# Editing a minibinder against the phosphatase SixA

The target is the phosphohistidine phosphatase SixA from an Elusimicrobiota bacterium: MKGYMEIVFMRHANALSAREAGVHSDGERPLSENGVREAREAAEELAGRGFRPSAIVTSPLRRAMQTAQQAAAVFPGTDIHPEPGLASASDPAELAKSLIRDAAGPILVVGHHPAIGLMAAPFLGKAFSFSTAGFLRLAIAADGEVSVLDSRGCEEL

The starting binder has 89 residues: GLAEVLRFVAEKLKKSPGGDEEIINLLLKLAEVVGKDPKEYKKYLLEFLKAVAKNPPDSDRFDKLIDVMRKYANGGVSEEEVELVKSKF

Backbone model:
């Protein structure tokens, strides 16, 4: 059965530098306290607007994983699936298409700027810039028509 | 201003073992057009973002640089914010 598909592209929330966190690598940088709060608030905003993901797909880097974990707390029972391509995207547009093609229902995608903003381009014909915890929510109809349902902290490039 | 900061970052990357020639060249092209040609600035900014997405050399310092470059494209960045980018490199 064909229906409408929803996808949310979200940039991870504010993170500490490696030095601030006392960690040895970029991938280990955790969210700041402010980042934890803004990740939760962004997910709550989505929930309040009626978004219900069947899965959360995230970069495996700590700051993205922690953002996804804050979102999962808002969406109980929703699994988190690490996707390495979100951490280092040679072709963000193709990754976005493959995630939609493979999805069983609405998905939340947590990644990094600038790649996350380039992932929207095949659907809207333009790239976007994202603030931390910013998101863009799209509906993709069975006939391929795309509409923007919600956004936070993102702008056209 | 931003032109000088972009050149500063390009020079720092030239001295780095992980410096990406495409990223360095795009920073220098952006420095040439900043304050002169907003349309060319946005064009090269997009190419720069594509290059960074393929091989991000240091996501924390590039996050800060990209935030400033984005704000500049939209007319909303202070000289203080621009100069603070240098401290990341």
């Amino acid at each position: 059965m064909k229906g409408y598909m929803e996808i949310v592209f979200m940039r991870h929330a504010n993170a500490l530098s490696a030095r601030e966190a006392g960690v040895h690598s970029d991938g280990e940088r955790p969210l700041s306290e402010n980042g934890v709060r803004e990740a939760r608030e962004a997910a709550e905003e989505l929930a309040g607007r009626g978004f219900r993901p069947s899965a959360i797909v995230t970069s495996p880097l700590r700051r993205a994983m922690q953002t996804a974990q804050q979102a999962a707390a808002v969406f109980p029972g929703t699994d988190i699936h690490p996707e390495p391509g979100l951490a280092s995207a040679s072709d963000p547009a193709e990754l976005a298409k493959s995630l939609i093609r493979d999805a069983a229902g609405p998905i939340l995608v947590v990644g990094h700027h600038p790649a996350i903003g380039l992932m929207a381009a095949p659907f809207l014909g333009k790239a976007f810039s994202f603030s931390t915890a910013g998101f863009l929510r799209l509906a993709i109809a069975a006939d391929g028509e795309v509409s923007v349902l919600d956004s936070r902290g993102c702008e056209e490039l | 201003g931003l032109a000088e900061v972009l050149r500063f970052v390009a020079e720092k990357l030239k001295k780095s073992p992980g410096g990406d020639e495409e990223i360095i060249n795009l920073l220098l092209k952006l420095a040439e057009v900043v304050g002169k040609d907003p349309k060319e600035y946005k064009k090269y900014l997009l190419e720069f973002l594509k290059a960074v997405a393929k091989n991000p050399p240091d996501s924390d310092r590039f996050d800060k640089l990209i935030d400033v470059m984005r704000k500049y494209a939209n007319g909303g960045v202070s000289e203080e914010e621009v100069e603070l980018v240098k401290s990341k490199f």

The target's site combines a largely nonpolar patch (Pro92, Pro114, Ala115, Leu118), a stretch from Ala87 to Ser90, charged Arg11, Asp26 and Arg29, and a tail ending in Glu155, Glu156 and Leu157. The binder faces it with helices 3 and 4 and their connecting loop.

All structures and binding outcomes here are computed, not measured. Each step edits the baseline, the best design so far.

## Helices 3 and 4

Imagine a binder differing from the start only by L46V, V52I and A53G, all in helix 3. How would its affinity compare? It is predicted to be lower, with no reliable binding pose. In the baseline, Leu46 grazes target Leu118 and Ala127, Val52 rests on target Pro114, and Ala53 meets target Ala115 while forming a backbone hydrogen bond with target Ala89. Glycine removes a methyl group and tends to loosen helices, but any of these edits could be responsible.

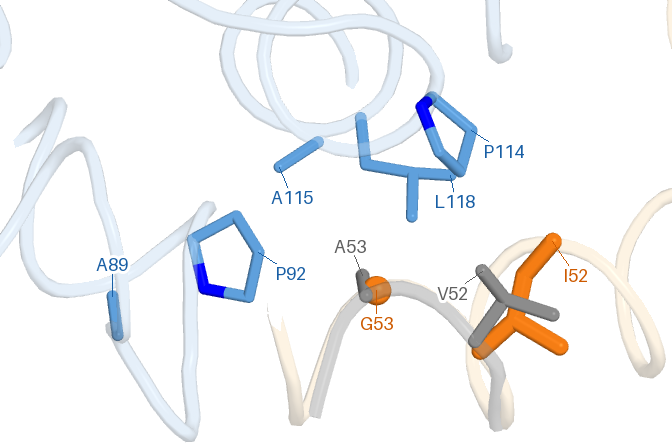
A53G and V52I near target Ala89, Pro114 and Ala115, with old side chains gray, new ones orange and target residues blue. Each close-up shows one of several predicted models, with close polar atoms joined by dashes; only those that persist from model to model count as bonds in the text.

How should a variant with D63N and N74K in helix 4, plus L84E in helix 5, rank? Above the baseline in predicted binding, so it takes over. Asn74's hydrogen bond to target Glu155 becomes a Lys74 salt bridge, joined by a hydrogen bond to the backbone of target Glu156. A long, positive side chain plausibly suits this acidic tail. Asn63 gives up aspartate's salt bridge to target Arg11, and position 84 stays off the interface. Binder Lys54 also gains a backbone hydrogen bond to target Ser88.

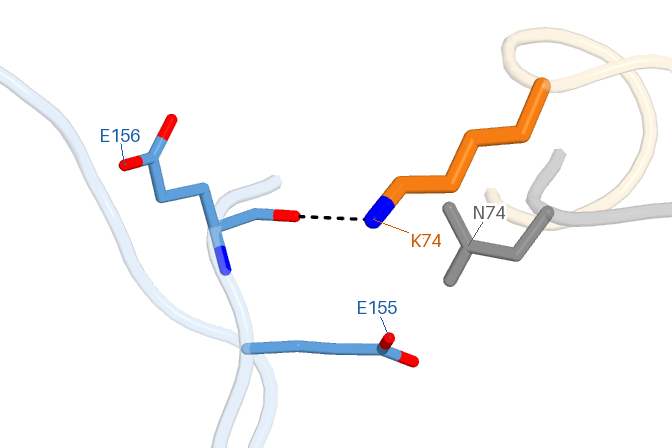
N74K beside target Glu155 and Glu156.

L45F, K50L, S59G and R70V: keep or toss? Keep all four, since predicted binding improves. In helix 3, Phe45 now brushes target Leu157, and Leu50 covers target Pro92 as well as Leu118, a nonpolar pair that should welcome leucine. In the loop, Gly59 gains a backbone hydrogen bond to target Asp26. In helix 4, Val70 still touches target Leu157 but loses arginine's bonds to target Ser129 and Glu155. The credit belongs to the set.

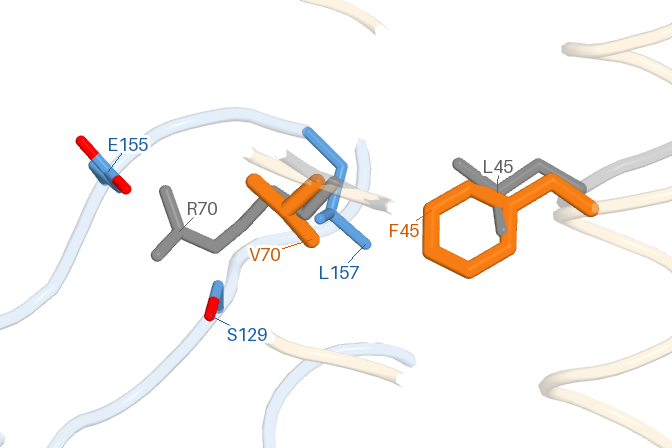
R70V and L45F near target Ser129, Glu155 and Leu157.

Do F45R, L49W, G59W and N63T reduce the binder's hold? Yes, the predicted hold falls sharply, and no dependable pose emerges. Baseline Leu49, in helix 3, lies against target Pro114 and Leu118, and Gly59 sits by target Asp26. Tryptophan may be too bulky for either place, though the changes at lightly engaged Phe45 and Asn63 could contribute.

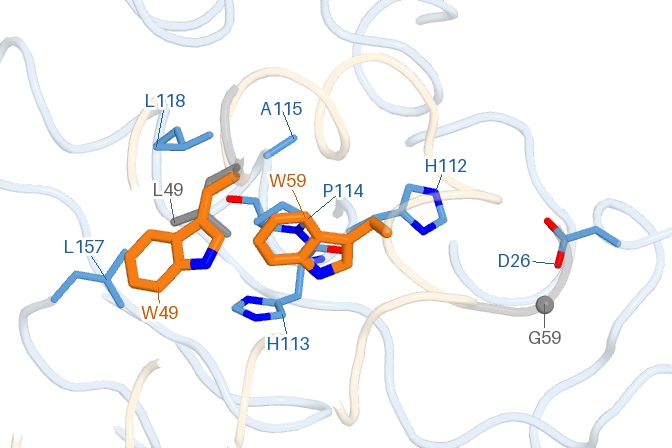
L49W and G59W laid onto the baseline's pose, near target Asp26, Pro114 and Leu118.

## The outer helices and the nonpolar patch

Does E4D tend to improve or spoil binding? It seems to do neither in the prediction, and the baseline stands. This helix 1 edit shortens a side chain while keeping its charge, and neither version makes lasting contact with the target.

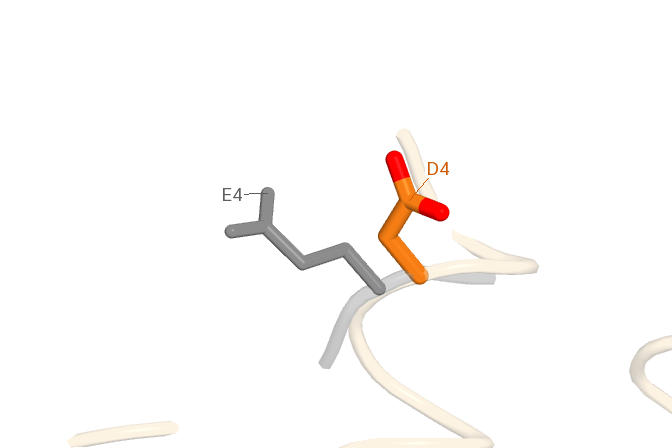
E4D, with no target residue close enough to draw.

Briefly, what do E32D, L50K and N63D do to binding? The predicted effect is negligible, so none is adopted. Lys50 loses target Pro92 and only skims Leu118, while Asp63 restores the salt bridge to target Arg11. Position 32, in helix 2, makes no contact. The loss and gain may cancel, or both may be small.

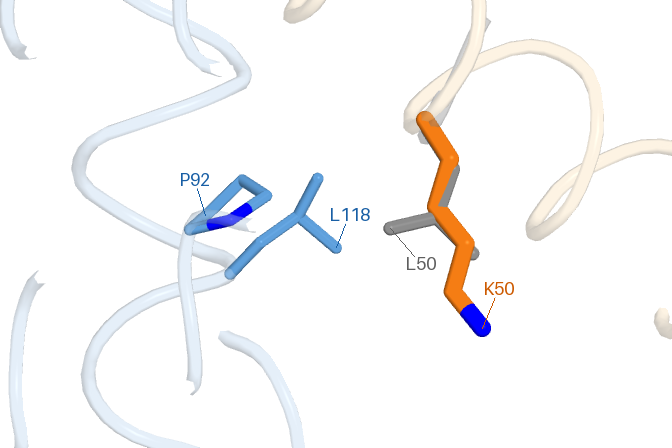
L50K beside target Pro92 and Leu118.

Suppose the only edit is L49V. How would affinity compare? It is predicted to be lower, so Leu49 stays. Valine still touches target Pro114 and Leu118, and Phe45 settles onto target Leu157. But the binder's Leu50 loses target Pro92, and its Ala53 and Lys54 lose their backbone hydrogen bonds to target Ala89 and Ser88. The shorter, branched side chain probably seats helix 3 differently.

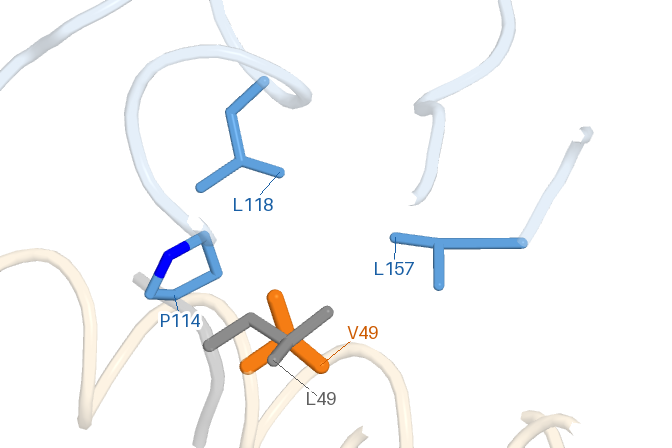
L49V among target Pro114, Leu118 and Leu157.

## The target's tail and the binder's loop

Where should V70R rank? Level with the baseline in predicted binding, so valine remains. Arginine keeps the contact with target Leu157 and regains the salt bridge to Glu155, while binder Lys54 and Asp58 lose contacts with target Ala89 and Asp26. An extra salt bridge need not pay, perhaps because Lys74 already pairs with that glutamate.

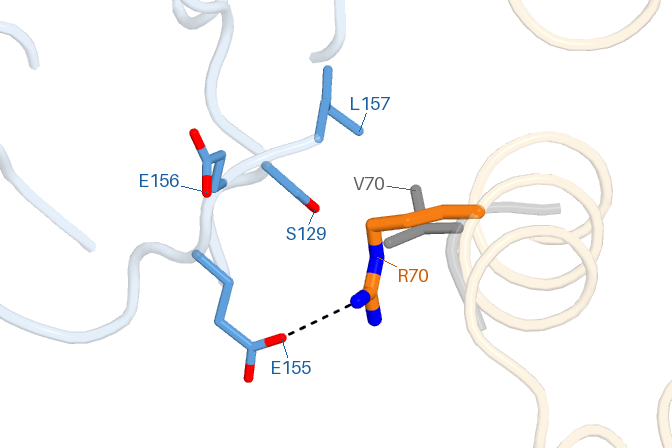
V70R near target Ser129, Glu155, Glu156 and Leu157.

Should we keep E32K, P56V and N63T? Toss them, as predicted binding worsens. Loop residue Pro56 rests on target Ser88, whereas valine has no stable contact, and binder Lys54 and Asp58 again lose target Ala89 and Asp26. Thr63 only grazes target Arg11, and Lys32 stays clear. Proline's rigid ring may help shape the loop, though its effect is not isolated.

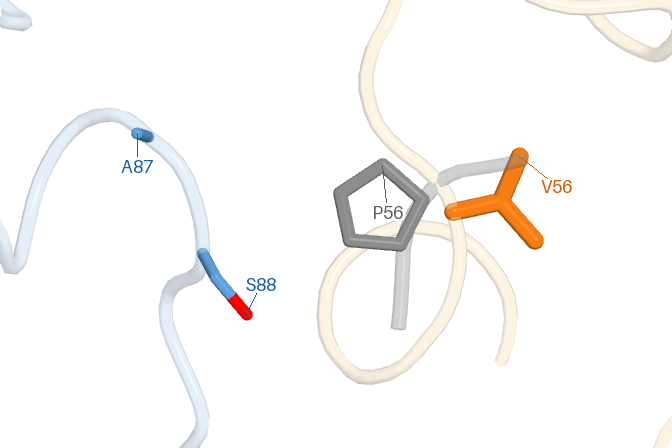
P56V beside target Ala87 and Ser88.

## Helix 1 and the central contacts

Does L13A weaken the binder's hold? No, the predicted hold becomes firmer, and this variant becomes the baseline. Neither leucine nor the smaller alanine at this helix 1 position steadily touches the target, so the contacts do not explain the result.

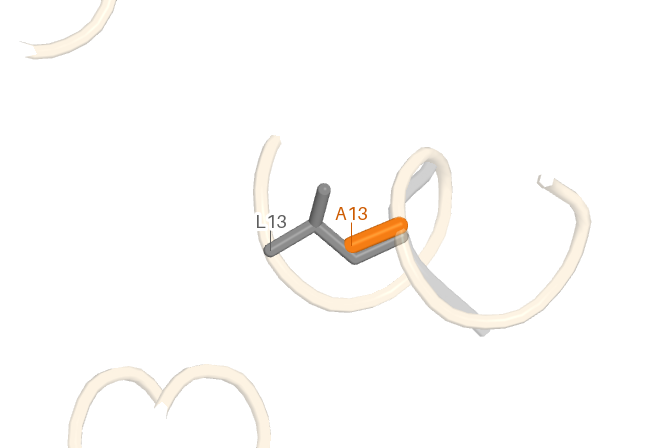
L13A, with no target residue within drawing range.

Would K42E, L49F and P56E improve binding or spoil it? They are predicted to spoil it badly and are dropped. Phe49 adds target His113 and Leu157 to leucine's partners, but the pose shifts. The binder loses its backbone hydrogen bonds to target Ser88 and Ala89, and Leu50 leaves target Pro92. Glu56 lacks proline's contact with target Ser88, while position 42 in helix 3 touches nothing on the target. The aromatic ring may push helix 3 out of place, which would outweigh its wider reach.

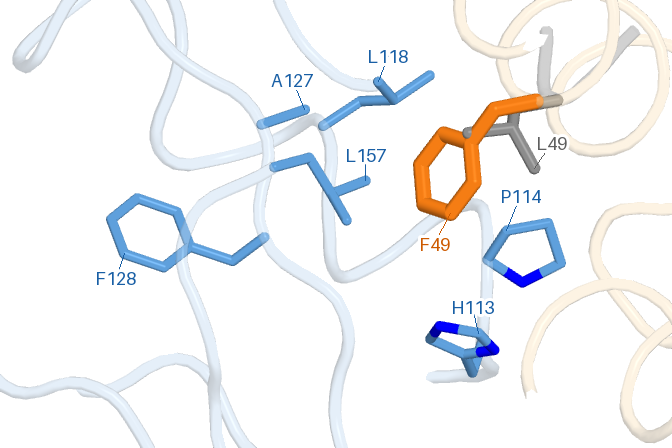
L49F among target His113, Pro114, Leu118 and Leu157.

## Around the target's Arg11, Asp26 and Arg29

What about L50E, D60E and N63D? They impair predicted binding, so the baseline holds. Glu50 touches target Leu118 but not Pro92, and binder Leu49 slips off target Leu118. In helix 4, Glu60 preserves the salt bridge to target Arg29 and adds contact with Ser17. Asp63 merely brushes target Arg11, which pairs with binder Asp67 instead. A negative charge on the nonpolar patch is a plausible cost, though not tested alone.

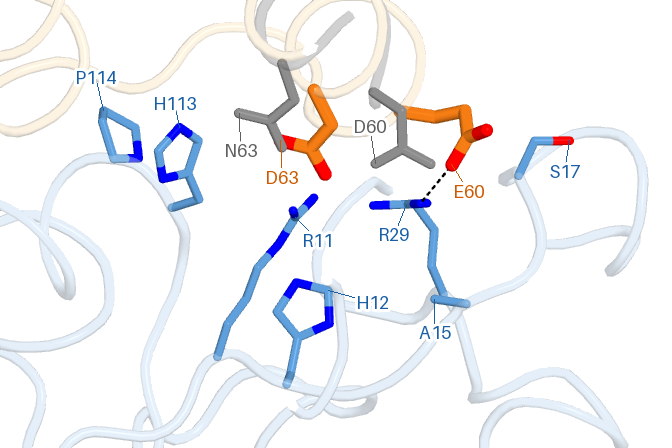
D60E and N63D near target Arg11, Ser17 and Arg29.

Picture the baseline with D58E, G59A and D60L. How does affinity compare? It is predicted to be far lower, without a trustworthy pose, so the edits are discarded. Leucine cannot replace Asp60's salt bridge to target Arg29. Alanine may restrict the backbone shape that lets Gly59 bond to target Asp26, and Glu58 lengthens an acidic side chain already close to that same negative charge.

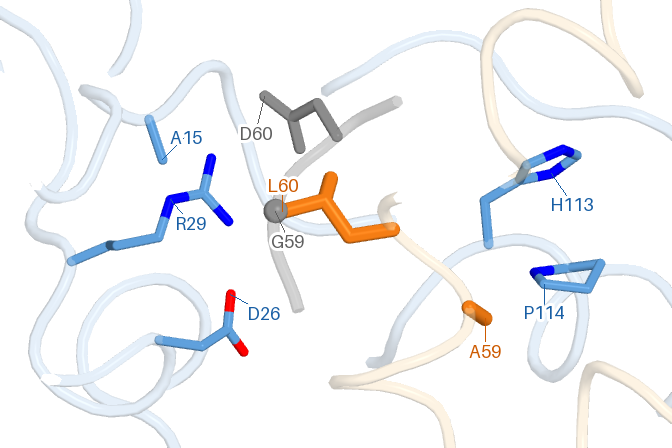
D60L and G59A near target Asp26 and Arg29.

How does S78T rank? About level in predicted binding, so serine stays. Threonine adds a methyl group in the loop after helix 4, where neither residue engages the target.

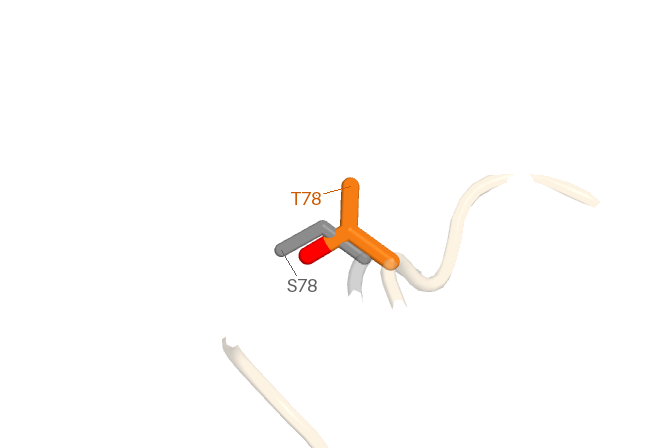
S78T, with no target residue near enough to show.

Are G59S, N63D and M69Q worth keeping? No, predicted binding worsens greatly. Ser59 only grazes target Asp26, losing glycine's hydrogen bond, and binder Asp58 no longer rests against that residue. Asp63 regains its salt bridge to target Arg11 without rescuing the variant. Position 69 in helix 4 makes no target contact, but polar glutamine could disturb the binder's own packing. N63D has appeared in a level variant, so the other two edits are likelier causes.

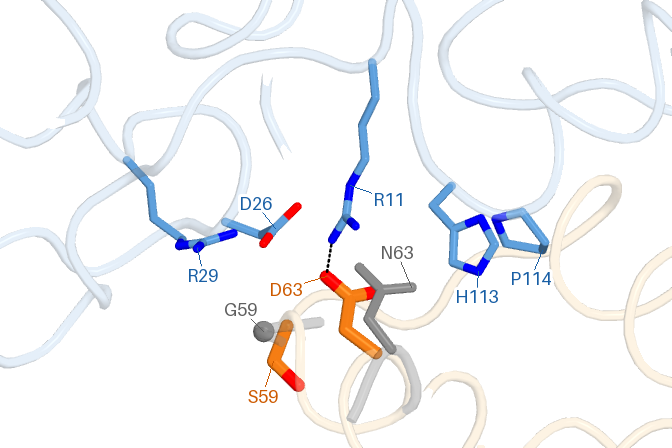
N63D and G59S near target Arg11, Asp26 and Arg29.

Do A53P, K54H and N63H loosen the hold? Yes, drastically in the prediction, leaving no credible pose, and they are rejected. At the end of helix 3, baseline Ala53 and Lys54 make backbone hydrogen bonds to target Ala89 and Ser88, and Lys54 also lies on target Ser90. Proline lacks an amide hydrogen and can distort a helix, making it a suspect. Either histidine could also matter, including the one replacing Asn63 near target Arg11 and His113.

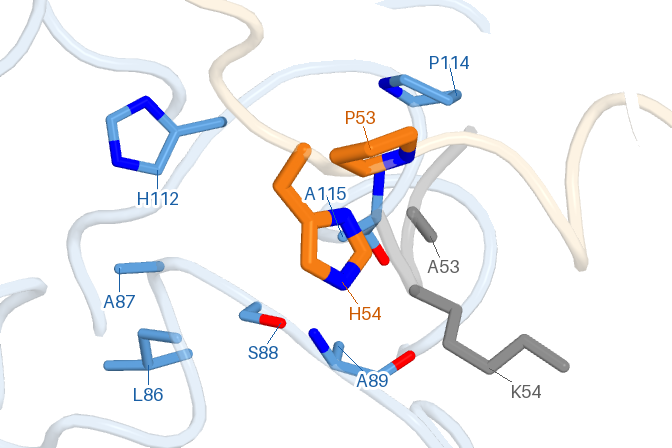
K54H and A53P laid onto the baseline's pose, near target Ser88, Ala89 and Ala115.

## What the target wants

The best design carries L13A, L45F, K50L, S59G, D63N, R70V, N74K and L84E. It has a confidently modelled interface and is predicted to bind far better than the start: GLAEVLRFVAEKAKKSPGGDEEIINLLLKLAEVVGKDPKEYKKYFLEFLLAVAKNPPDGDRFNKLIDVMVKYAKGGVSEEEVEEVKSKF

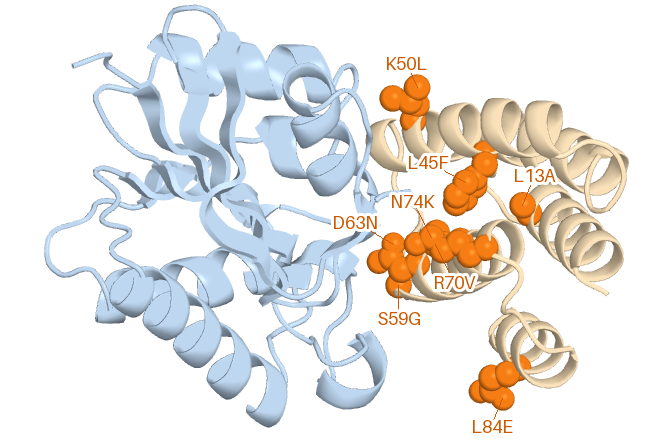
The final complex, with the target pale blue, the binder pale orange and side chains changed from the start as orange spheres.

The predictions favor moderately sized nonpolar side chains over the target's Pro92, His113, Pro114 and Leu118, supplied by binder Leu49, Leu50, Val52 and Ile66. Leu49 has the most direct support, since valine alone lowers predicted binding. They also favor Ala53, Lys54 and Pro56 along target Ser88 to Ser90, with the backbone hydrogen bonds intact.

At the edges, they favor binder Gly59 by target Asp26, Asp60 opposite target Arg29, and Lys74 against target Glu155 and Glu156, although these preferences come from combined edits. Position 70 accepts valine or arginine against target Leu157, and a salt bridge from position 63 to target Arg11 appears optional.

The predictions caution against aromatic bulk at binder position 49, an acid at 50, glycine or proline at 53, replacing Pro56 or Gly59, and removing the charge at 60. Above all, they disfavor trading the backbone fit of helix 3 and its loop for extra side-chain contacts.